The target was an FHA domain-containing protein: MLGRSTDADVRIDDPGVSRRHCEIRTGTPSTIQDLGSTNGIVVDGQHTTRATLRDGSRIVVGSTTVIYRQAEG

The starting antibody Fv, numbered sequentially along each chain, was: VH: QVQLVQSGAEVKKPGSSVKVSCKASGGTLSYYEISWVRQAPGQGLEYLGYILGSELGANYNEKFKGRVTITADKSTSTAYMELSSLRSEDTAVYYCARYTRGRGYNVPDEYVWGQGTMVTVSS VL: DVVMTQSPLSLPVTLGQPASISCRSSQSLVDSYGISYLNWFQQRPGQSPRRLIYKASNRDSGVPDRFSGSGSGTDFTLKISRVEAEDVGVYYCMQNYWDIDTFGQGTKLEIK

Folding the sequences together gives this model.
């Protein structure tokens, strides 16, 4: 889970990020789910609530850009 | 270990505002999530929103967005909930609560409630 | 908006008999680790709510073992194996997976 909460697996210290903002589920393909955040998510330039991810996918939460990296394989 | 102590009961006129305080002891607000929940007489629990310490900002249940403001004062370890444009339907007990989601196995979640603050809205 | 629906809303029970309360979520509450973020609270008259169960099935500290939670994803159950007089009150499910917490309507447990 990505968010501003101290509970987040990936904590993002950004005023535009909700405490429980979104979650990435690794798989084939990996996915991202917005958790009802105030400002939503942008994935590869598209506003969405859910998307698939590939190595190098760009995720924008608040004013922060996160690059999804998948281990080789 | 954290205790939440709320301000005392209030009686308000319709159209006015109320601001309820919630003081945390045993820690600082910069590391806490403070949530606000209300309960009208004989009714269920209703989530209003949260704040992440004084530096991080708040988010609200859409039902109350525009009427509720949640703030915090780091120097006093106190969170505040202000509800504006009061109606008789806003008569309720207002609770603050601190939640911390446990990370990893064997780490329990923590959920601590304040004692509640009765707000009565009457003519 | 995550809607939590409890059933029944009123639950009269004979002392010593089992009780069961159902909670359904309009959206999944399970995370990527398989943990469902569903809580059960008990509220006795005039008191603040008390948590009984967290993460769907874990009893909170000091909660008697006659209380048990089960379920995953969207369908959850609270069971009391043998109802005691002290169990009278209102029971709420609550989700804390999504950013804004939401509660069920409550189930009033009474001794008949």
């Amino acid at each position: 889970m990505l968010g501003r909460s101290t509970d987040a697996d990936v904590r993002i210290d950004d005023p535009g990020v909700s405490r429980r903002h979104c979650e990435i589920r690794t798989g084939t393909p990996s996915t991202i789910q917005d958790l009802g955040s105030t400002n939503g998510i942008v994935v590869d330039g598209q506003h969405t609530t859910r998307a698939t991810l590939r190595d190098g996918s760009r995720i924008v939460v608040g004013s922060t850009t996160v690059i999804y990296r998948q281990a080789e394989g | 270990q954290v205790q939440l102590v709320q301000s005392g009961a209030e009686v308000k006129k319709p159209g006015s505002s109320v601001k309820v305080s919630c003081k945390a002891s045993g820690g600082t607000l910069s590391y806490y999530e403070i949530s606000w929940v209300r309960q009208a007489p004989g009714q269920g629990l209703e989530y209003l929103g949260y704040i992440l310490g004084s530096e991080l900002g708040a988010n609200y249940n859409e039902k109350f967005k525009g009427r509720v403001t949640i703030t915090a004062d780091k120097s006093t370890s106190t969170a505040y909930m202000e509800l504006s444009s009061l109606r008789s339907e806003d008569t309720a007990v207002y609770y603050c609560a601190r939640y911390t989601r446990g990370r990893g196995y064997n780490v329990p979640d923590e959920y601590v409630w304040g004692q509640g603050t009765m707000v009565t809205v009457s003519s | 908006d995550v809607v939590m629906t409890q059933s029944p809303l009123s639950l009269p029970v004979t002392l010593g008999q089992p009780a069961s309360i159902s909670c359904r979520s309009s959206q999944s509450l399970v995370d990527s680790y398989g943990i469902s973020y569903l809580n059960w609270f008990q509220q006795r008259p005039g008191q603040s709510p008390r948590r009984l169960i967290y993460k769907a099935s874990n009893r909170d500290s000091g909660v008697p073992d006659r209380f048990s939670g089960s379920g995953s994803g969207t369908d959850f159950t609270l069971k009391i194996s043998r109802v005691e007089a002290e169990d009278v009150g209102v029971y709420y499910c609550m989700q804390n997976y999504w950013d804004i917490d939401t509660f069920g309507q409550g189930t009033k447990l009474e001794i008949k």

All structures and binding effects here were computed, not measured.

## Variant 1

First came heavy Y31->D + light D31->N + light Y33->K. Heavy Y31 had no steady contact, light D31 sat near the like-charged target E23, and light Y33 grazed target D9. In the predictions, the trio seemed to enhance affinity, and it became the template. Light K33 formed a salt bridge with D9 and light N31 removed a likely repulsion, though neither was tested alone.

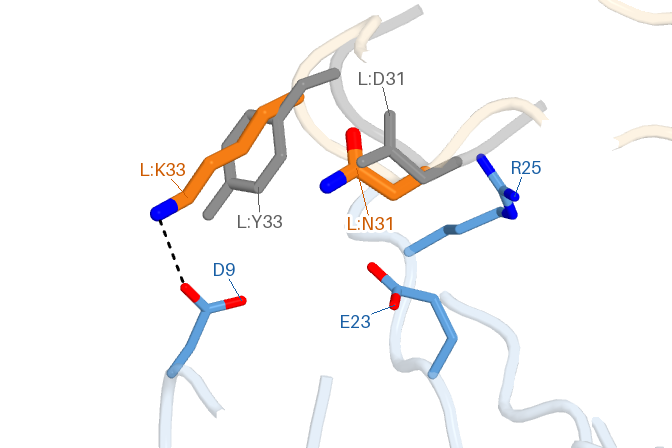
Light D31->N + Y33->K near target D9, E23 and R25, with old side chains gray, new ones orange and the target blue. In every panel, a dashed line is a polar contact in that particular model; the text counts only contacts that most of the models share.

## Variant 2

Light N31->Y replaced a residue whose backbone hydrogen-bonded to target R25. The short version: much worse predicted binding. Tyrosine reached target M1, D9 and E23, but the R25 bond vanished, as did one from light S32 to E23. Its bulk probably displaced the loop.

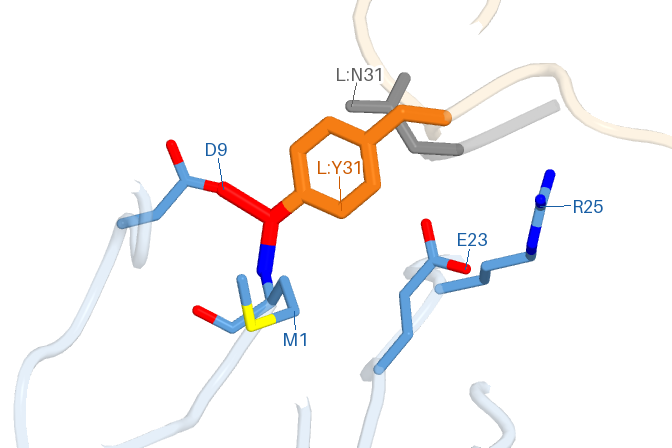
Light N31->Y near target M1, D9, E23 and R25.

## Variant 3

Light D99->S removed an aspartate that salt-bridged target R19 and contacted R20. Here's what it did: it lowered predicted affinity. Serine kept only backbone bonds to target R19 and L35, suggesting that these arginines favored an acidic partner.

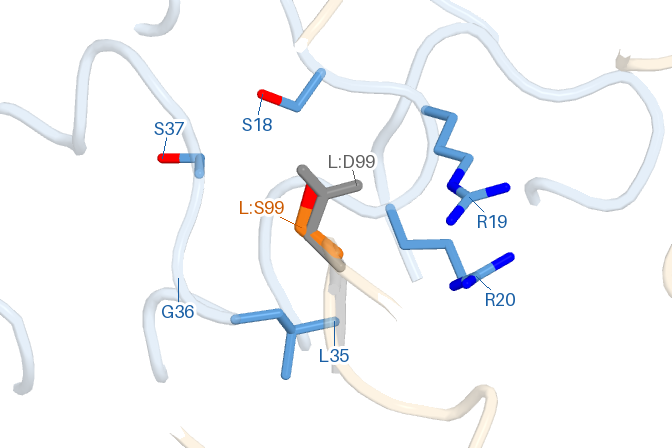
Light D99->S near target R19, R20 and L35.

## Variant 4

Next came light N96->D + W98->Q. Both original backbones bonded to target R20, and the tryptophan lay against target Q33 and L35. The pair made for a worse binder in the model. Glutamine gained a bond to target G36 but lost Q33, so reduced packing may have contributed.

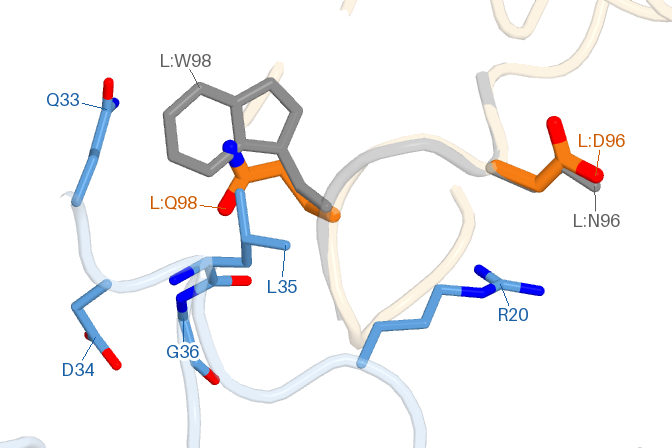
Light N96->D + W98->Q near target R20, Q33 and L35.

## Variant 5

Heavy S35->E + heavy Y99->G + light Y97->V changed residues that, respectively, grazed target R19, bonded to D7, and contacted E23, R25 and L35. Together they seemed to diminish predicted affinity sharply. No reliable pose emerged, perhaps because two aromatic contacts disappeared at once.

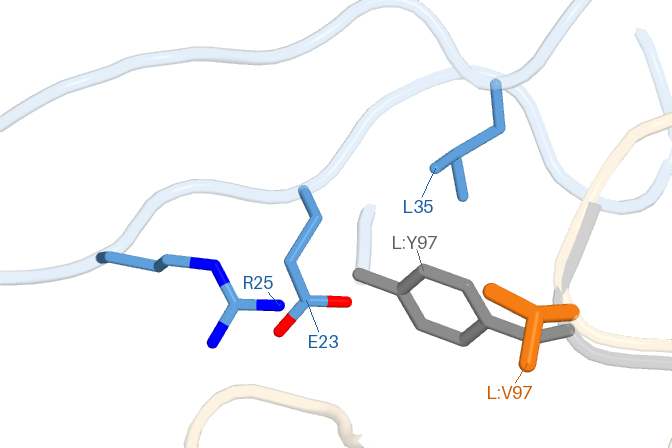
Light Y97->V, overlaid on the template's pose, near target E23, R25 and L35.

## Variant 6

Before heavy E55->S + Y99->F + R101->E, these positions contacted target R4, D7 and T6, respectively. In short, binding was predicted to worsen. Serine gave up a salt bridge to R4, phenylalanine lost D7, and glutamate put negative charge beside D7. Any of these could have hurt.

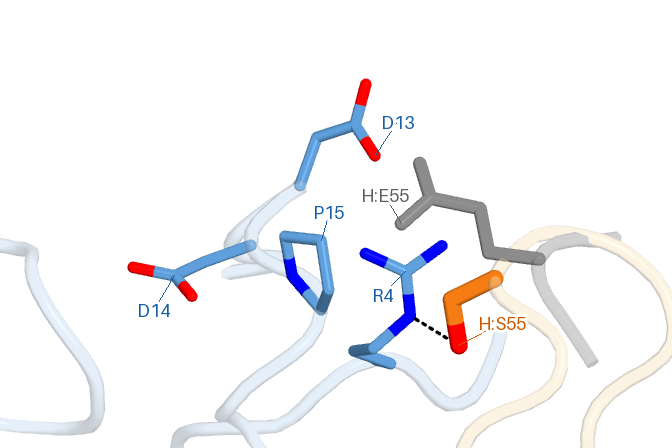
Heavy E55->S near target R4, D13 and P15.

## Variant 7

Heavy S54->E + N59->K replaced a serine that skimmed target R11 and an asparagine bonded to target T38. What did that do? It lowered computed affinity. Lysine traded T38 for target G36, and heavy E55 lost its salt bridge to target R4, both plausible costs.

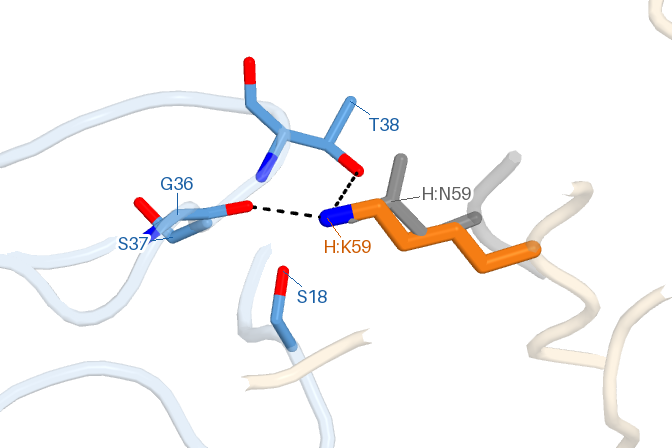
Heavy N59->K near target G36 and T38.

## Variant 8

Heavy L52->Y + E55->D changed a leucine resting against target R4 and R19, and a glutamate paired with R4. This made for a better predicted binder and the new template. Tyrosine kept the packing and added a possibly helpful hydrogen bond to the backbone of target S5. Aspartate retained the salt bridge and touched target P15.

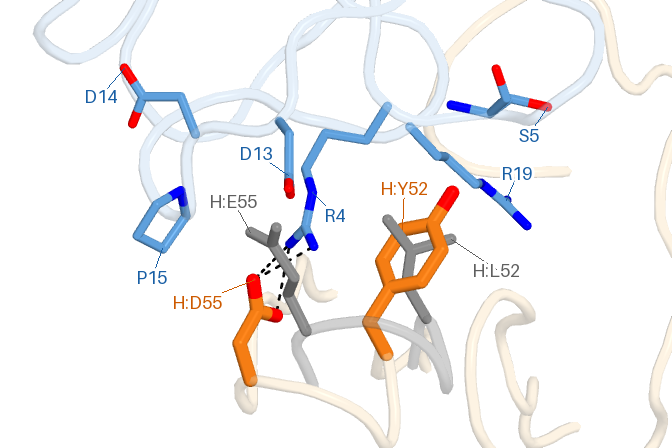
Heavy L52->Y + E55->D near target R4, S5, P15 and R19.

## Variant 9

Heavy Y52->H + R101->Q replaced that tyrosine and an arginine now salt-bridged to target D7. The pair seemed to diminish modelled affinity greatly. Histidine lost target R19 and S5, while glutamine touched D7 without pairing charges. Either loss might have been responsible.

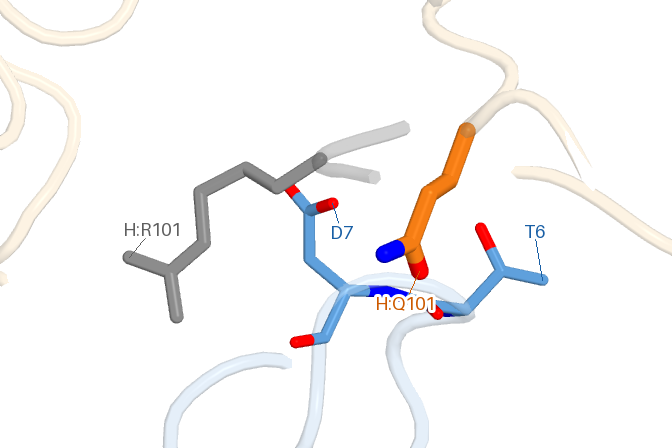
Heavy R101->Q near target T6 and D7, with the template overlaid on the new pose.

## Variant 10

Heavy E33->G + light D101->A removed two salt-bridge partners of target R19, the latter also paired with R20. The short version: far worse predicted binding. The complex could not be placed confidently, probably because those arginines lost too much countercharge.

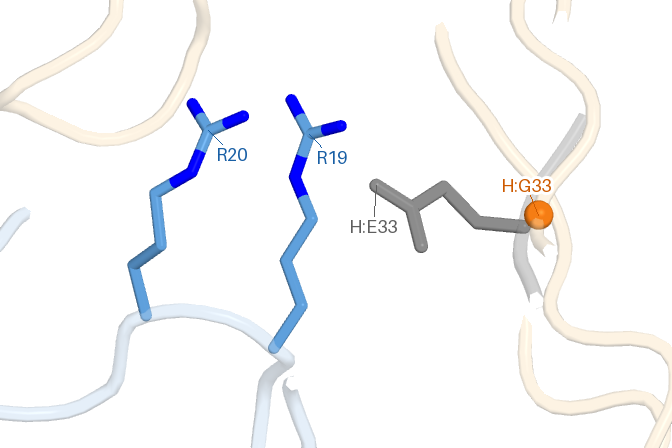
Heavy E33->G, overlaid on the template's pose, near target R19 and R20.

## Variant 11

Heavy Y52->F + R101->G again changed the partners of target S5 and D7. Here's what happened: predicted affinity fell steeply. Phenylalanine preserved the packing without the S5 hydrogen bond, and glycine offered only a backbone bond to target T6. Both lost polar contacts may have mattered.

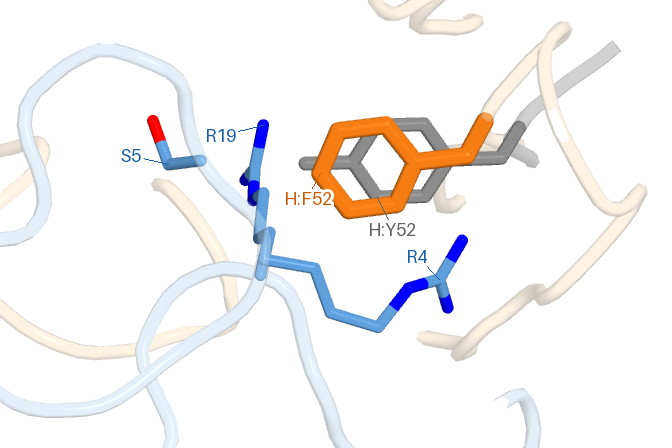
Heavy Y52->F near target R4, S5 and R19.

## Variant 12

Heavy D55->E restored glutamate where aspartate had contacted target R4 and P15, near the like-charged D13. Against the target, this made for a better predicted binder, which became the template. Glutamate itself held no steady contact, but heavy Y52 reached target R11 and heavy L56 met P15. The benefit may have come from loop rearrangement or reduced repulsion.

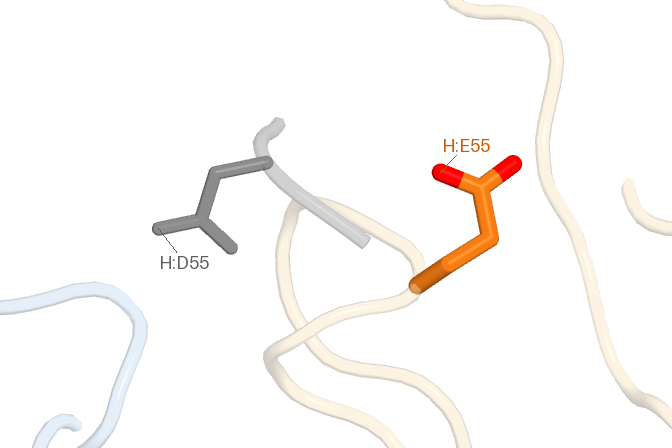
Heavy D55->E, with the template overlaid on the new pose and no target residue close enough to draw.

## Variant 13

Heavy R101->G + light D99->S removed the side chains salt-bridged to target D7 and R19, respectively. This seemed to diminish predicted affinity severely, leaving no dependable pose. The serine substitution alone had cost less on an earlier template, suggesting that the losses compounded.

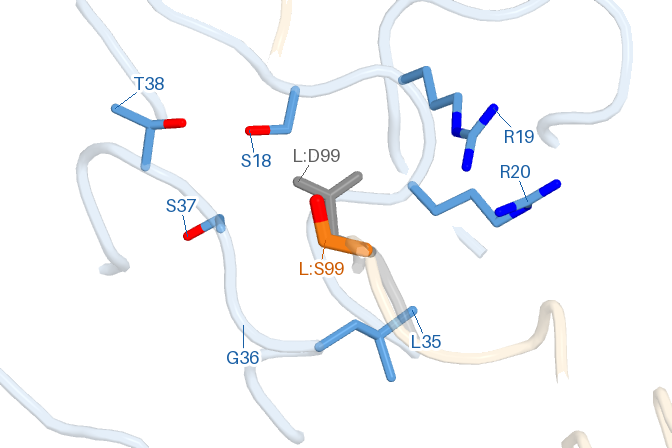
Light D99->S near target R19, R20 and L35.

## Variant 14

Heavy Y52->N + heavy N59->S + light D101->S changed the partners of target R4 and R11, G36 and T38, and R19 and R20. In brief, much weaker binding was expected. No trustworthy structure emerged, and with three patches disturbed, no single substitution could be blamed.

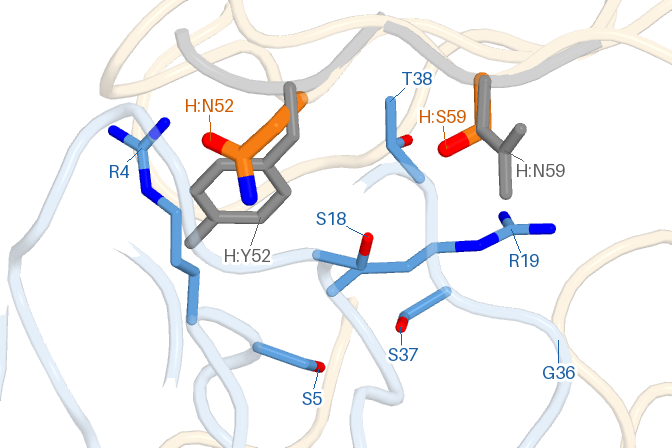
Heavy Y52->N + N59->S, overlaid on the template's pose, near target R4, R19 and T38.

## Variant 15

Heavy R101->L changed only the arginine that paired with target D7 and lay against R20. Here's what it did: it lowered predicted affinity drastically. The model found no convincing pose, suggesting that hydrophobic bulk could not replace the charge.

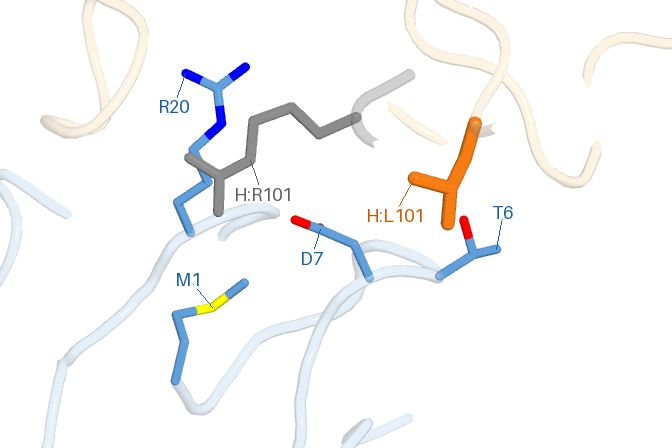
Heavy R101->L, overlaid on the template's pose, near target D7 and R20.

## Variant 16

Light V30->Y + Y37->N replaced a valine whose backbone bonded to target R25 and a tyrosine that brushed target D7. They made for a much worse binder in the model. The backbone bond survived, asparagine made no steady contact, and heavy R103 lost its salt bridge to target D9. These contacts did not fully explain so large a drop.

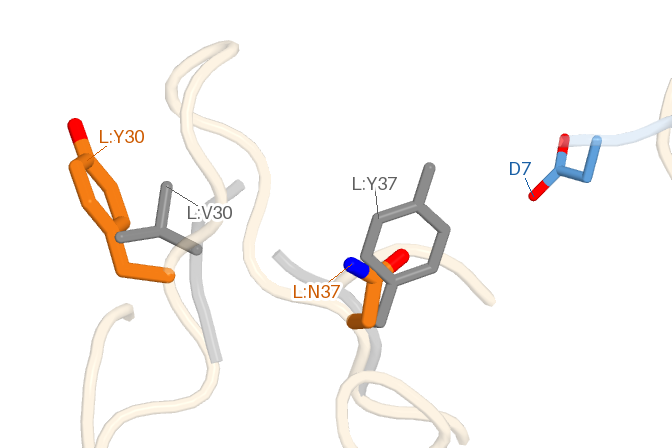
Light V30->Y + Y37->N with target D7.

## Variant 17

Heavy E33->Q + G102->D changed a glutamate bridging target R19 and R20, and a glycine just reaching target D7. The pair seemed to diminish computed affinity sharply, and the pose was uncertain. Lost salt bridges and a new acid near D7 were both plausible causes.

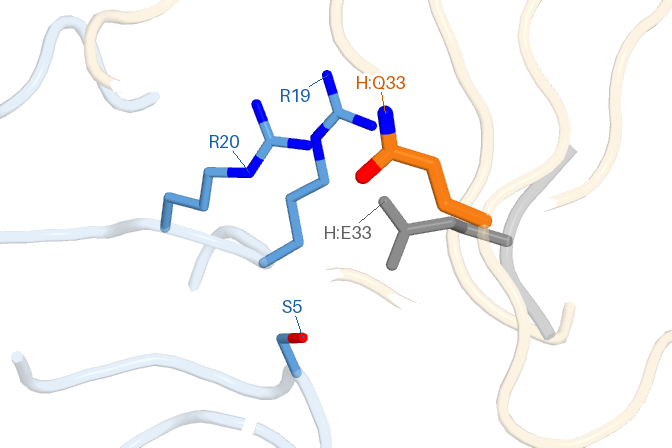
Heavy E33->Q, overlaid on the template's pose, near target S5, R19 and R20.

## Variant 18

Light W98->F shrank the ring covering target Q33 and L35. The short version: worse predicted binding. Phenylalanine kept L35 but lost Q33, and light Y97 lost its bond to target E23, so the larger ring probably filled this surface better.

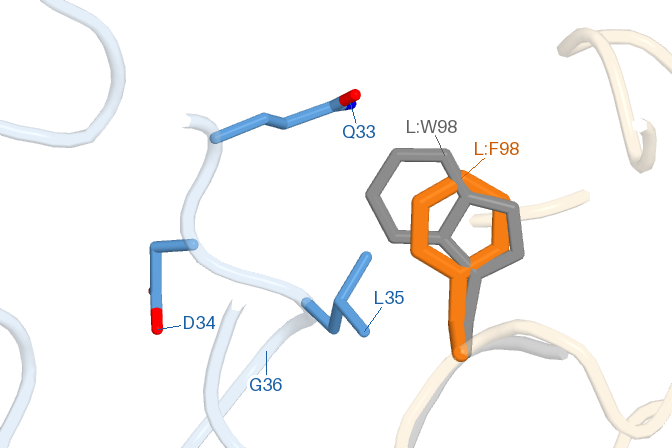
Light W98->F near target Q33 and L35.

## What the predictions favored

The best design was variant 12, predicted to bind far better than the start: VH: QVQLVQSGAEVKKPGSSVKVSCKASGGTLSDYEISWVRQAPGQGLEYLGYIYGSELGANYNEKFKGRVTITADKSTSTAYMELSSLRSEDTAVYYCARYTRGRGYNVPDEYVWGQGTMVTVSS VL: DVVMTQSPLSLPVTLGQPASISCRSSQSLVNSKGISYLNWFQQRPGQSPRRLIYKASNRDSGVPDRFSGSGSGTDFTLKISRVEAEDVGVYYCMQNYWDIDTFGQGTKLEIK

It carried heavy Y31->D + heavy L52->Y + light D31->N + light Y33->K. It differed from variant 1 only at heavy position 52, which supported crediting the tyrosine.

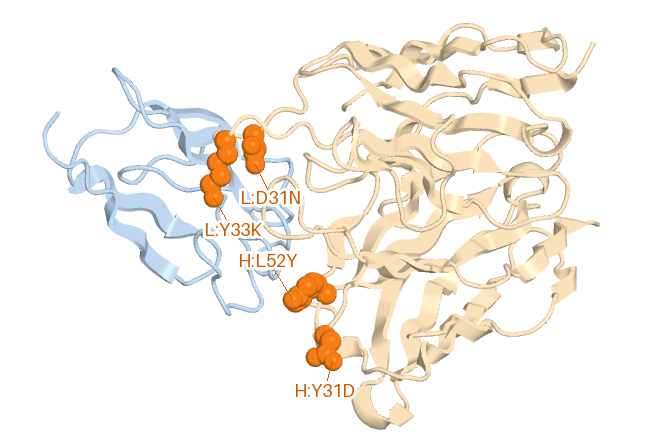
The final complex, with the target pale blue, the binder pale orange and side chains differing from the start as orange spheres.

So what did this target want? Above all, the predictions favored matched charges. Acids at heavy E33, light D99 and light D101 surrounded target R19 and R20, while basic heavy R101, heavy R103 and light K33 faced target D7 and D9. Single substitutions supported light D99 and heavy R101 most directly.

Around those charges, the predictions favored aromatics that could both pack and hydrogen-bond: heavy Y52 at target R4, light Y97 at target E23, R25 and L35, and light W98 across target Q33 and L35. Small, neutral asparagines suited light position 31 and heavy position 59. The changes to avoid were neutralizing the central salt bridges, shrinking those aromatics, crowding light position 31 and, more tentatively, placing acids beside target D7 or E23.